Q: The target is the MTTase N-terminal domain of tRNA-2-methylthio-N(6)-dimethylallyladenosine synthase from Ruegeria pomeroyi, and the binder is a 93-residue minibinder. Everything said here about structures and outcomes is computed by a structure prediction model, and no experiment has checked it.
Target sequence: KKLFIKTYGCQMNVYDSERMAEALGGQGYVETQSAEDADMILLNTCHIREKAAEKVYSELGRFKGLKAAKPDLKIGVAGCVAQAEGEEIMRRQPLVDLVVGPQSYHRLPELEAKTRA
Starting binder, the first reference: NPNRRRMLRAFREIYRMYLHHRKLFRDLREEARELIENNPEELEEFIRYILFRFGVELTEEFIRFMWDAFSRLARLSEEEARRLLEYYIRLLQ

A model of the two together, with the target as the first chain:
């Protein structure tokens, strides 16, 4: 399985993305630099800047066509927008399959598995 | 005090970055140095991000504390920054 992580913000988020990729490696994921090749797309978001949530929702719109063409594609939101907005993200954007905040990255293997069940 | 414990966790995570992800630690410090000199408002936004990420309350006291810590960590040599991280970890225990 292939994982594409789009990382927003600073080097702390880069660090977190690398930890999430290591965790999903246990679920059979290898990183790709192409969203079109991915079996999972993960947006590792930064909340602090104003309108950060709206930028995430706009970015999710760009993946709508990919998910339509590839129904097994899973889309996740991580980072501070995930922490701030929680499950509301999935209500506003039904194409989102999982939401995980920074305090819950240890659960990422469990959450990914639930998207495939 | 939950804020103290959460702040301790932030310093421990940065210390793990130094120990196991040295390039990222170096890049983080370079980013902080650039912000201190050129964009101090953006450094404050970064500090607020760190506090929020670790669940620390966004008070003036905690923002100022973390700002002072990060400014010192960014300007020191890598070995001195390591020692300062160890100092903050001990201080907050």
């Amino acid at each position: 399985k292939k994982l594409f992580i789009k990382t927003y913000g600073c080097q702390m988020n880069v660090y977190d993305s690398e930890r999430m990729a290591e965790a999903l490696g246990g679920q059979g994921y290898v990183e790709t630099q192409s969203a079109e090749d991915a079996d999972m797309i993960l947006l590792n978001t930064c909340h602090i800047r104003e309108k950060a949530a709206e930028k995430v929702y706009s970015e999710l719109g760009r993946f709508k066509g990919l998910k339509a063409a590839k129904p097994d594609l899973k889309i996740g939101v991580a980072g501070c927008v995930a922490q701030a907005e929680g499950e509301e993200i999935m209500r506003r954007q039904p194409l989102v399959d999982l939401v995980v905040g920074p305090q819950s990255y240890h659960r990422l293997p469990e959450l990914e598995a639930k998207t495939r069940a | 005090n939950p804020n103290r414990r959460r702040m301790l966790r932030a310093f421990r995570e940065i210390y793990r970055m130094y120990l196991h992800h040295r390039k990222l630690f170096r890049d983080l410090r370079e980013e902080a140095r650039e912000l201190i000199e050129n964009n101090p408002e953006e450094l404050e936004e970064f500090i607020r991000y760190i506090l929020f990420r670790f669940g620390v309350e966004l008070t003036e006291e905690f923002i100022r504390f973390m700002w002072d810590a990060f400014s010192r960590l960014a300007r020191l040599s890598e070995e001195e920054a390591r020692r300062l991280l160890e100092y903050y970890i001990r201080l907050l225990q």
The first candidate makes one edit in the binder's third helix, Phe52Ser. What does Phe52 do there, and what follows?

A: Phe52 lies against the target's Cys80, Gln83 and Ala84, and its backbone hydrogen-bonds to Gln83. The edit is computed to be unfavorable, so the starting design remains the reference. The model finds no bound position for the variant that it trusts, so serine's own contacts can't be read. A likely reason is size: serine is small and polar, and can't fill the space of an aromatic ring.

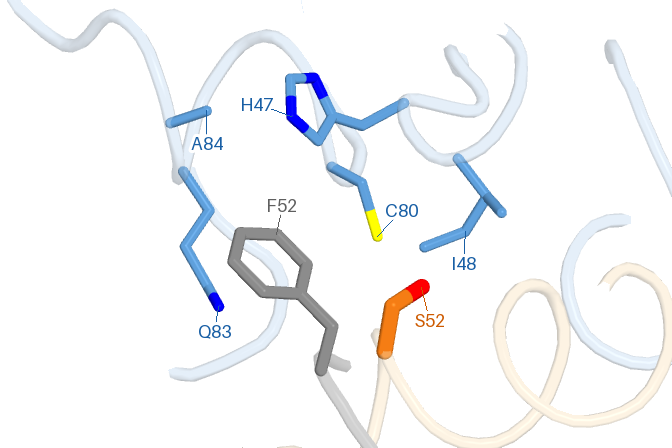
Close-up of Phe52Ser laid onto the earlier design's pose, with the old side chain gray, the new one orange, and target residues including Cys80, Gln83 and Ala84 blue. Throughout, dashed lines are the polar contacts of just the one model drawn; a bond that most other predictions lack is treated as absent in the text.

Q: Next to it, Arg53Gln is tried on the same reference. What is at stake?

A: Arg53 forms a salt bridge with the target's Asp16 and also rests on Met12 and Pro102. Glutamine is still polar but has no charge. Predicted affinity falls, and the reference stays as it is. The bound position is again uncertain, so the inference rests on what is removed: a positive charge facing an acidic residue.

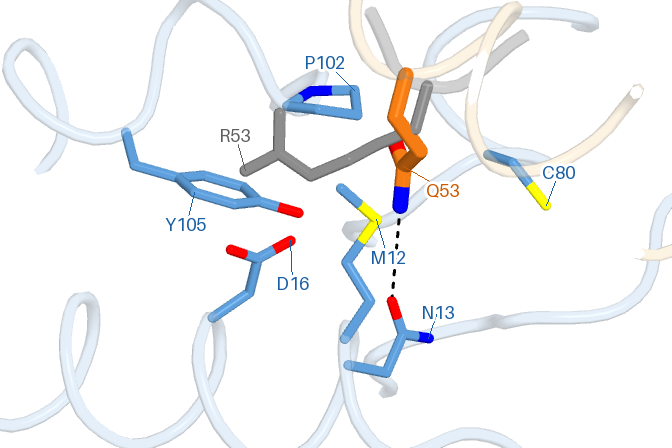
Close-up of Arg53Gln near the target's Met12, Asp16 and Pro102.

Q: Now the second helix, with the reference still unchanged: Glu31Arg. What does the glutamate touch?

A: Glu31 sits against the target's Cys10, and its side chain hydrogen-bonds to the backbone of Gln11. Replacing it with arginine brings a predicted loss, and the edit is not kept. No reliable placement emerges for the new side chain. Probably the acidic group matters to that hydrogen bond, and arginine swaps it for a bulkier group of opposite charge.

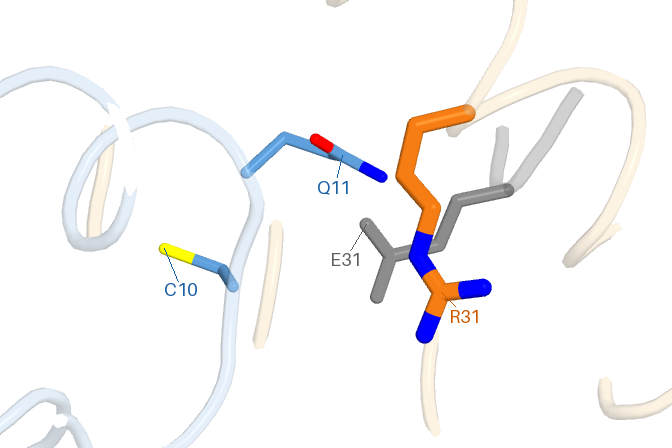
Close-up of Glu31Arg beside the target's Cys10 and Gln11.

Q: Would a different positive side chain do better at that position? The next candidate is Glu31Lys, again on the starting design.

A: The contacts at risk are the same: Cys10 and the backbone of Gln11. Lysine, too, is computed to be unfavorable, and the reference holds. Its pose is also unsettled. As two different basic side chains both lose ground, the shared change, acid to base, is the likelier cause than the shape of either one.

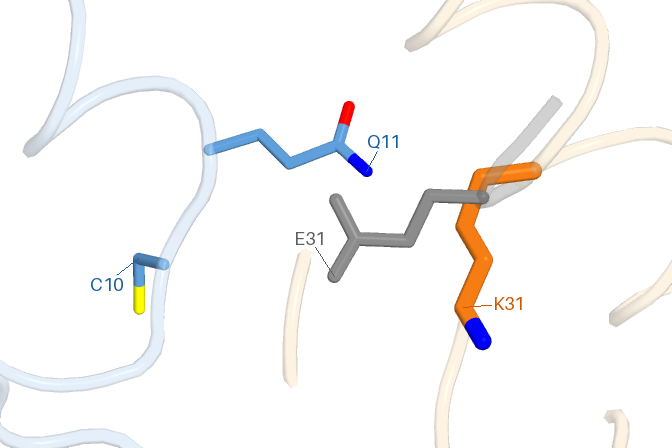
Close-up of Glu31Lys beside the target's Cys10 and Gln11.

Q: The next candidate pairs two edits on the second helix, Leu28Asn and Glu31Tyr. What do the old residues contribute?

A: Leu28 rests on the target's Gln11, while Glu31 has the contacts already described. Together the edits give a large predicted loss, and neither is carried forward. The model can't place the pair with confidence. The candidate removes a nonpolar side chain and an acidic one at once, which may be why it does so poorly, but nothing here shows how much each edit costs.

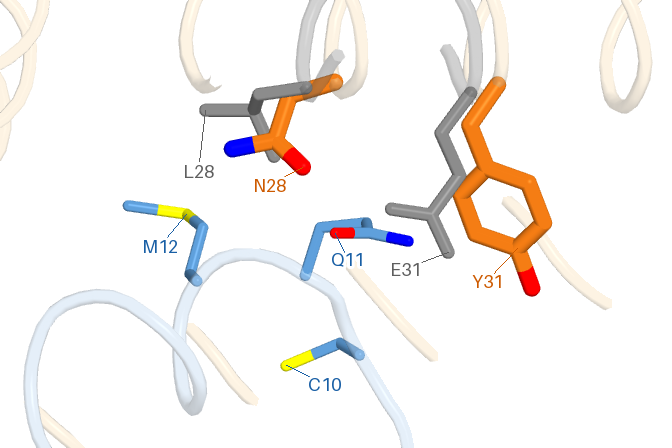
Close-up of Leu28Asn and Glu31Tyr near the target's Cys10, Gln11 and Met12.

Q: Back to position 53, on the same reference, this time with the charge reversed: Arg53Glu. How does that fare?

A: The arginine's partner is the target's Asp16, with Met12 and Pro102 alongside. Predicted affinity falls sharply, further than with glutamine, and the reference is kept. No dependable pose is found. The order of the two results fits a simple reading: losing the positive charge hurts, and putting a negative one near Asp16 adds repulsion.

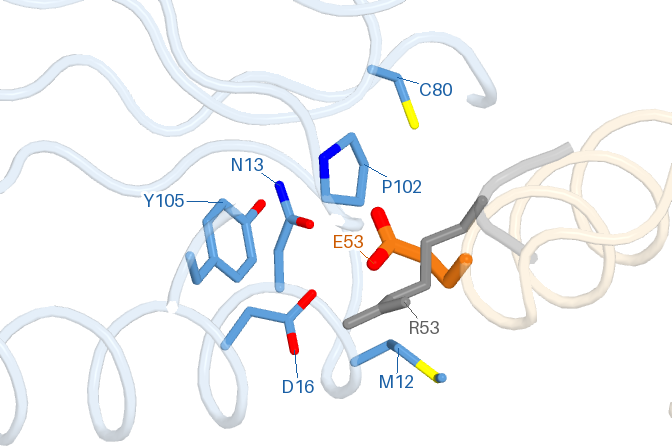
Close-up of Arg53Glu near the target's Met12, Asp16 and Pro102.

Q: Another pair follows, still on the starting design: Ile14Met in the first helix and Leu28Thr in the second. Which old contacts are involved?

A: Ile14 makes only a faint contact with the target's Met12, and Leu28 rests on Gln11. The pair is computed to be strongly unfavorable and is dropped. Its bound position is unclear. Threonine is smaller and more polar than leucine, which may contribute, but the two edits can't be told apart.

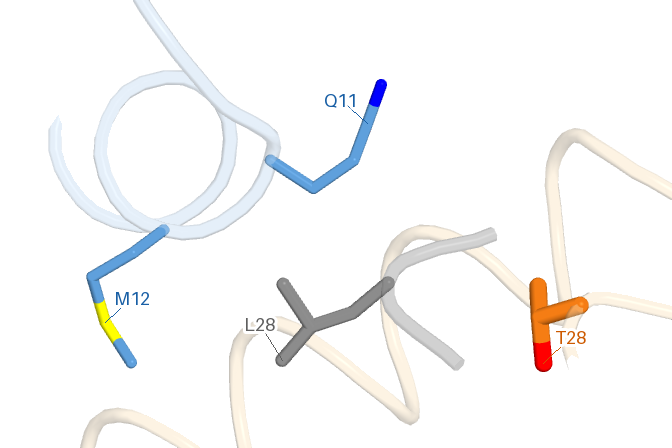
Close-up of Leu28Thr laid onto the earlier design's pose, near the target's Gln11 and Met12.

Q: What about a residue away from the interface? Asn39Asp changes the loop between the second and third helices, with the reference as before.

A: Asn39 has no steady contact with the target. Even so, the edit brings a predicted loss, and asparagine stays. The variant's pose is not trustworthy either, and the contacts offer no explanation. The edit does add a negative charge, but how that would matter here is unknown.

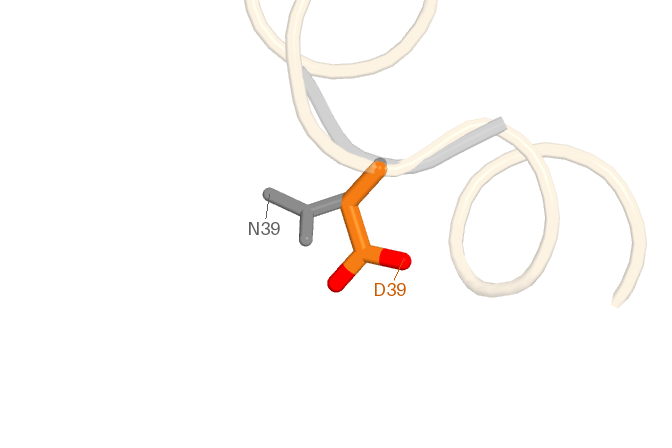
Close-up of Asn39Asp laid onto the earlier design's pose, with no target residue close enough to be drawn.

Q: Tyr49Phe comes next, in the third helix of the same design. It removes a single hydroxyl group. What does that hydroxyl do?

A: Tyr49 lies among the target's Cys10, Met12, Cys46, Ile48 and Cys80, and hydrogen-bonds to Asn13. The edit is computed to be favorable, and the design carrying Phe49 becomes the reference. The ring keeps all five neighbors and gives up the hydrogen bond, while the backbone of Arg53 gains one to Gln103. Perhaps a fully nonpolar ring suits this mostly nonpolar pocket better than one with a polar group.

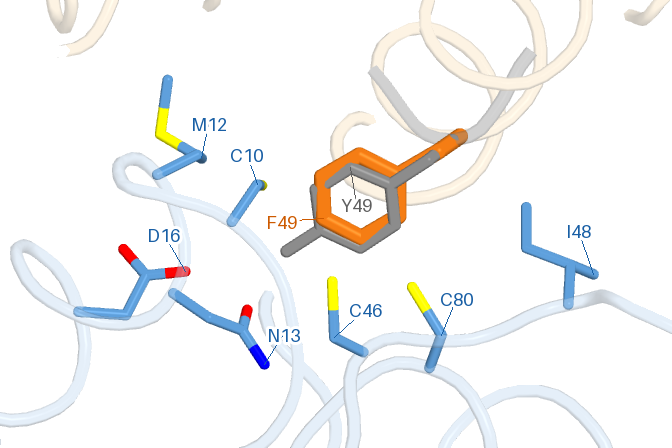
Close-up of Tyr49Phe among the target's Cys10, Met12, Asn13, Cys46, Ile48 and Cys80.

Q: With Phe49 now in the reference, the next edit puts a charge in the same place: Phe49Lys. Does the pocket accept it?

A: Phe49 touches Cys10, Met12, Cys46, Ile48 and Cys80, none of them charged. The lysine edit gives a large predicted loss, so Phe49 stays. The model doesn't settle on a binding pose. The likely cost is burying a positive charge among nonpolar neighbors with no acidic partner seen in contact.

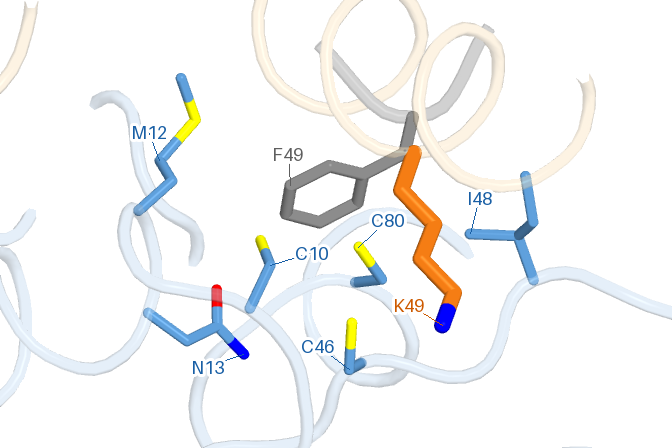
Close-up of Phe49Lys among the target's Cys10, Met12, Cys46, Ile48 and Cys80.

Q: Now a double edit on the Phe49 reference: Glu13Tyr in the first helix and Asp27Asn in the second. What do the two acids do beforehand?

A: Glu13 hydrogen-bonds to the target's Tyr15 and rests on it, and Asp27 sits against Gln11. Predicted affinity rises, and both edits enter the reference. Tyr13 now touches Met12, Tyr15 and Asp16, with hydrogen bonds to Asp16 and to the backbone of Met12. Asn27 keeps its place on Gln11 and adds a hydrogen bond to it. Elsewhere, His21 gains a hydrogen bond to Glu18, Glu31 gains one to Gln11, and Phe54 reaches Met12. Removing negative charge near Asp16 may help, though the gain belongs to the pair.

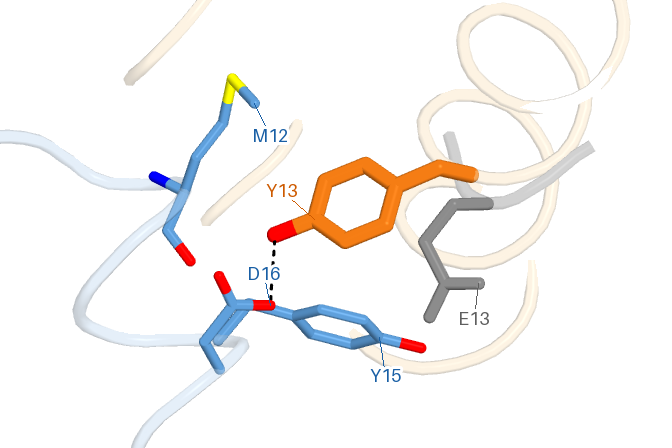
Close-up of Glu13Tyr near the target's Met12, Tyr15 and Asp16.

Q: The updated reference then receives Leu24Asn, in the second helix. Isn't a nonpolar contact being given away?

A: In part. Leu24 rests on the target's Val14 and Tyr15. Yet the edit brings a large predicted gain, and Asn24 joins the reference. It stays on Tyr15, loses Val14 and hydrogen-bonds to Glu18. Around it, His21 trades its hydrogen bond to Glu18 for contact with Arg19, while Glu31 again touches Cys10 and bonds to the backbone of Gln11 instead of its side chain. A polar side chain probably suits this stretch, where Glu18 and Arg19 are close by.

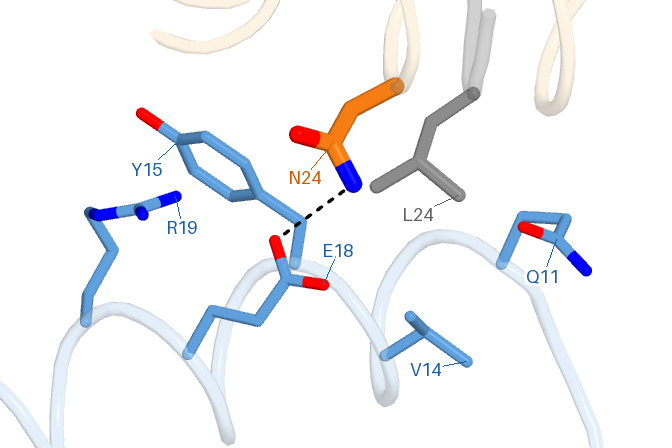
Close-up of Leu24Asn near the target's Val14, Tyr15, Glu18 and Arg19.

Q: Position 49 returns on this new reference, with Phe49Leu. Does it have to be a ring?

A: Phe49 now touches Cys10, Met12, Ile48 and Cys80. The swap to leucine leaves predicted affinity about level, and the reference keeps phenylalanine. Leu49 is seen resting only on Cys46, and Leu28 loses its contact with Met12. Since contacts shrink without a clear cost, contact alone doesn't explain the result; perhaps staying nonpolar is what counts.

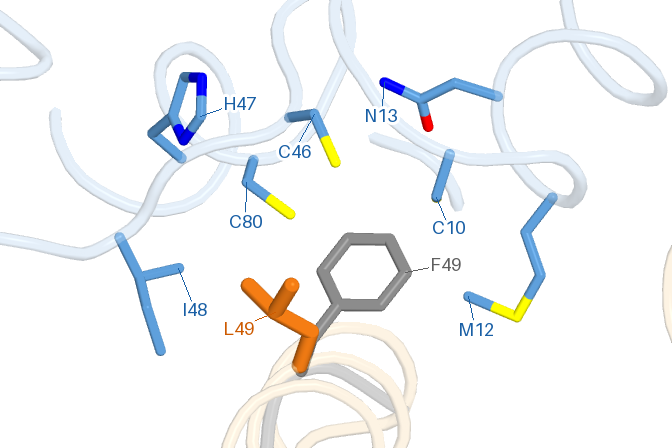
Close-up of Phe49Leu among the target's Cys10, Met12, Cys46, Ile48 and Cys80.

Q: The next candidate makes two milder swaps on that reference, Glu31Asp and Arg53His. What do they put at risk?

A: Glu31 touches Cys10 and Gln11 and hydrogen-bonds to the backbone of Gln11; Arg53 holds its salt bridge with Asp16 and rests on Pro102. The outcome is a large predicted loss, and both old residues stay. Asp31 only grazes Gln11. His53 touches Met12 and Pro102, hydrogen-bonds to Asp16, and bonds through its backbone to Gln103. Leu28 also loses Met12. The shorter acid's lost reach looks costly, but the histidine swap can't be cleared of blame.

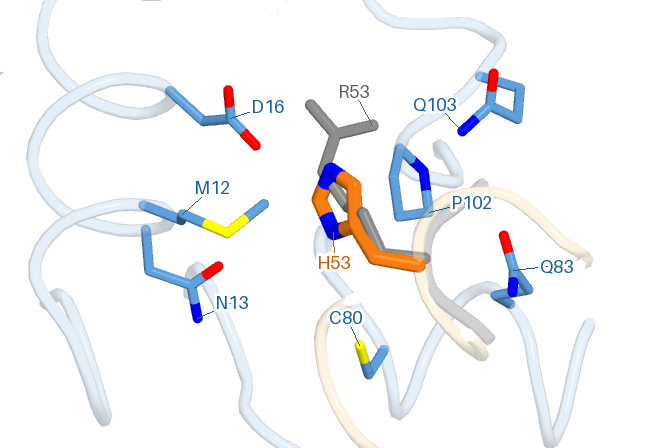
Close-up of Arg53His near the target's Met12, Asp16, Pro102 and Gln103.

Q: Glu45Gln, in the third helix, neutralizes an acid on the unchanged reference. Does that matter?

A: Glu45 has just a slight contact with the target's Ile48. Predicted affinity hardly moves, and the glutamate is retained. Gln45 makes the same slight contact, which fits a position where charge has little to act on.

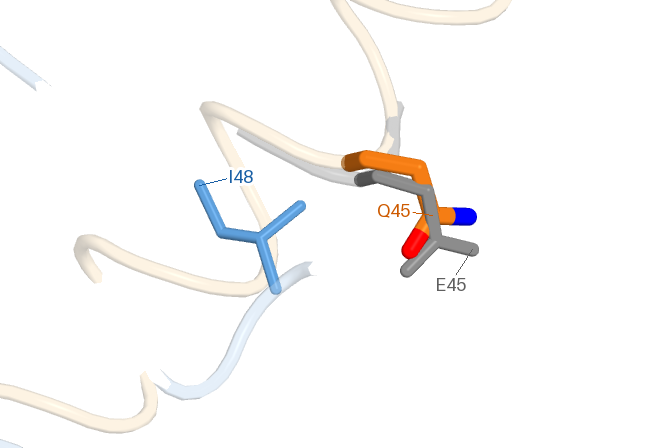
Close-up of Glu45Gln near the target's Ile48.

Q: And Glu42Asn, one turn earlier in that helix, where there is a charged partner?

A: Glu42 forms a salt bridge with the target's Arg49. Even so, the edit is computed to be neutral, and the reference stands. Asn42 has no steady contact. Ile14 and Met17 gain contact with Met12 and His21 gains a hydrogen bond to Tyr15, while Tyr13 loses its bond to Met12's backbone and Leu28 its contact with Met12. These shifts may offset the lost salt bridge.

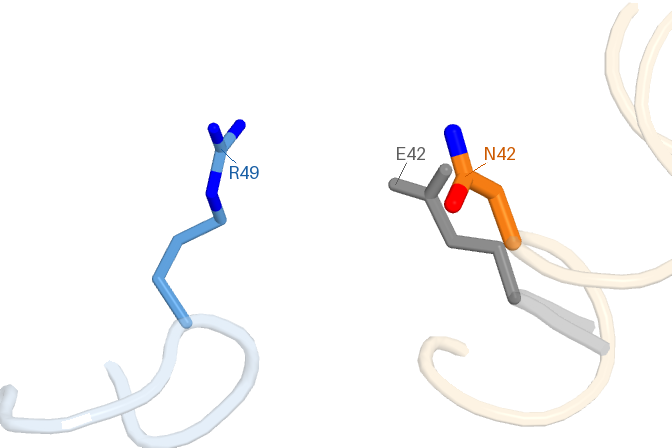
Close-up of Glu42Asn near the target's Arg49.

Q: Which design is the best overall, then?

A: It is the reference carrying Glu13Tyr, Leu24Asn, Asp27Asn and Tyr49Phe, a large predicted gain over the starting design.
Final binder: NPNRRRMLRAFRYIYRMYLHHRKNFRNLREEARELIENNPEELEEFIRFILFRFGVELTEEFIRFMWDAFSRLARLSEEEARRLLEYYIRLLQ

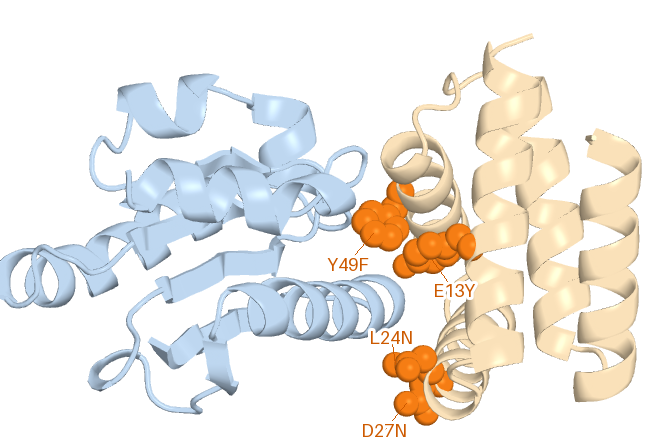
The whole final complex, with the target pale blue, the binder pale orange, and the side chains that differ from the start shown as orange spheres.

Q: So what does this target want from a binder?

A: The predictions favor a nonpolar side chain at position 49, among Cys10, Met12, Ile48 and Cys80: phenylalanine beats tyrosine, leucine about matches it, and lysine is to be avoided. Position 52 favors a large aromatic over small, polar serine. Position 53 favors arginine facing Asp16; neutral glutamine loses, and acidic glutamate loses more. Position 31 favors glutamate, near Cys10 and Gln11. Arginine and lysine both cost there, while tyrosine and aspartate fail only in company with other edits, so their share is uncertain.

Along the target's helix from Met12 to Arg19, polar groups that can hydrogen-bond do well. Asparagine at 24, by Tyr15 and Glu18, is the clearest case, since it is tested alone. Tyrosine at 13 and asparagine at 27 look favorable as a pair. Leucine at 28 is best kept, though its replacements are only tried alongside other edits. Positions 42 and 45 tolerate losing their charge, so a visible salt bridge is no guarantee of predicted gain. Asn39 is a reminder that a residue without target contacts can still matter in the prediction, for reasons the contacts don't show.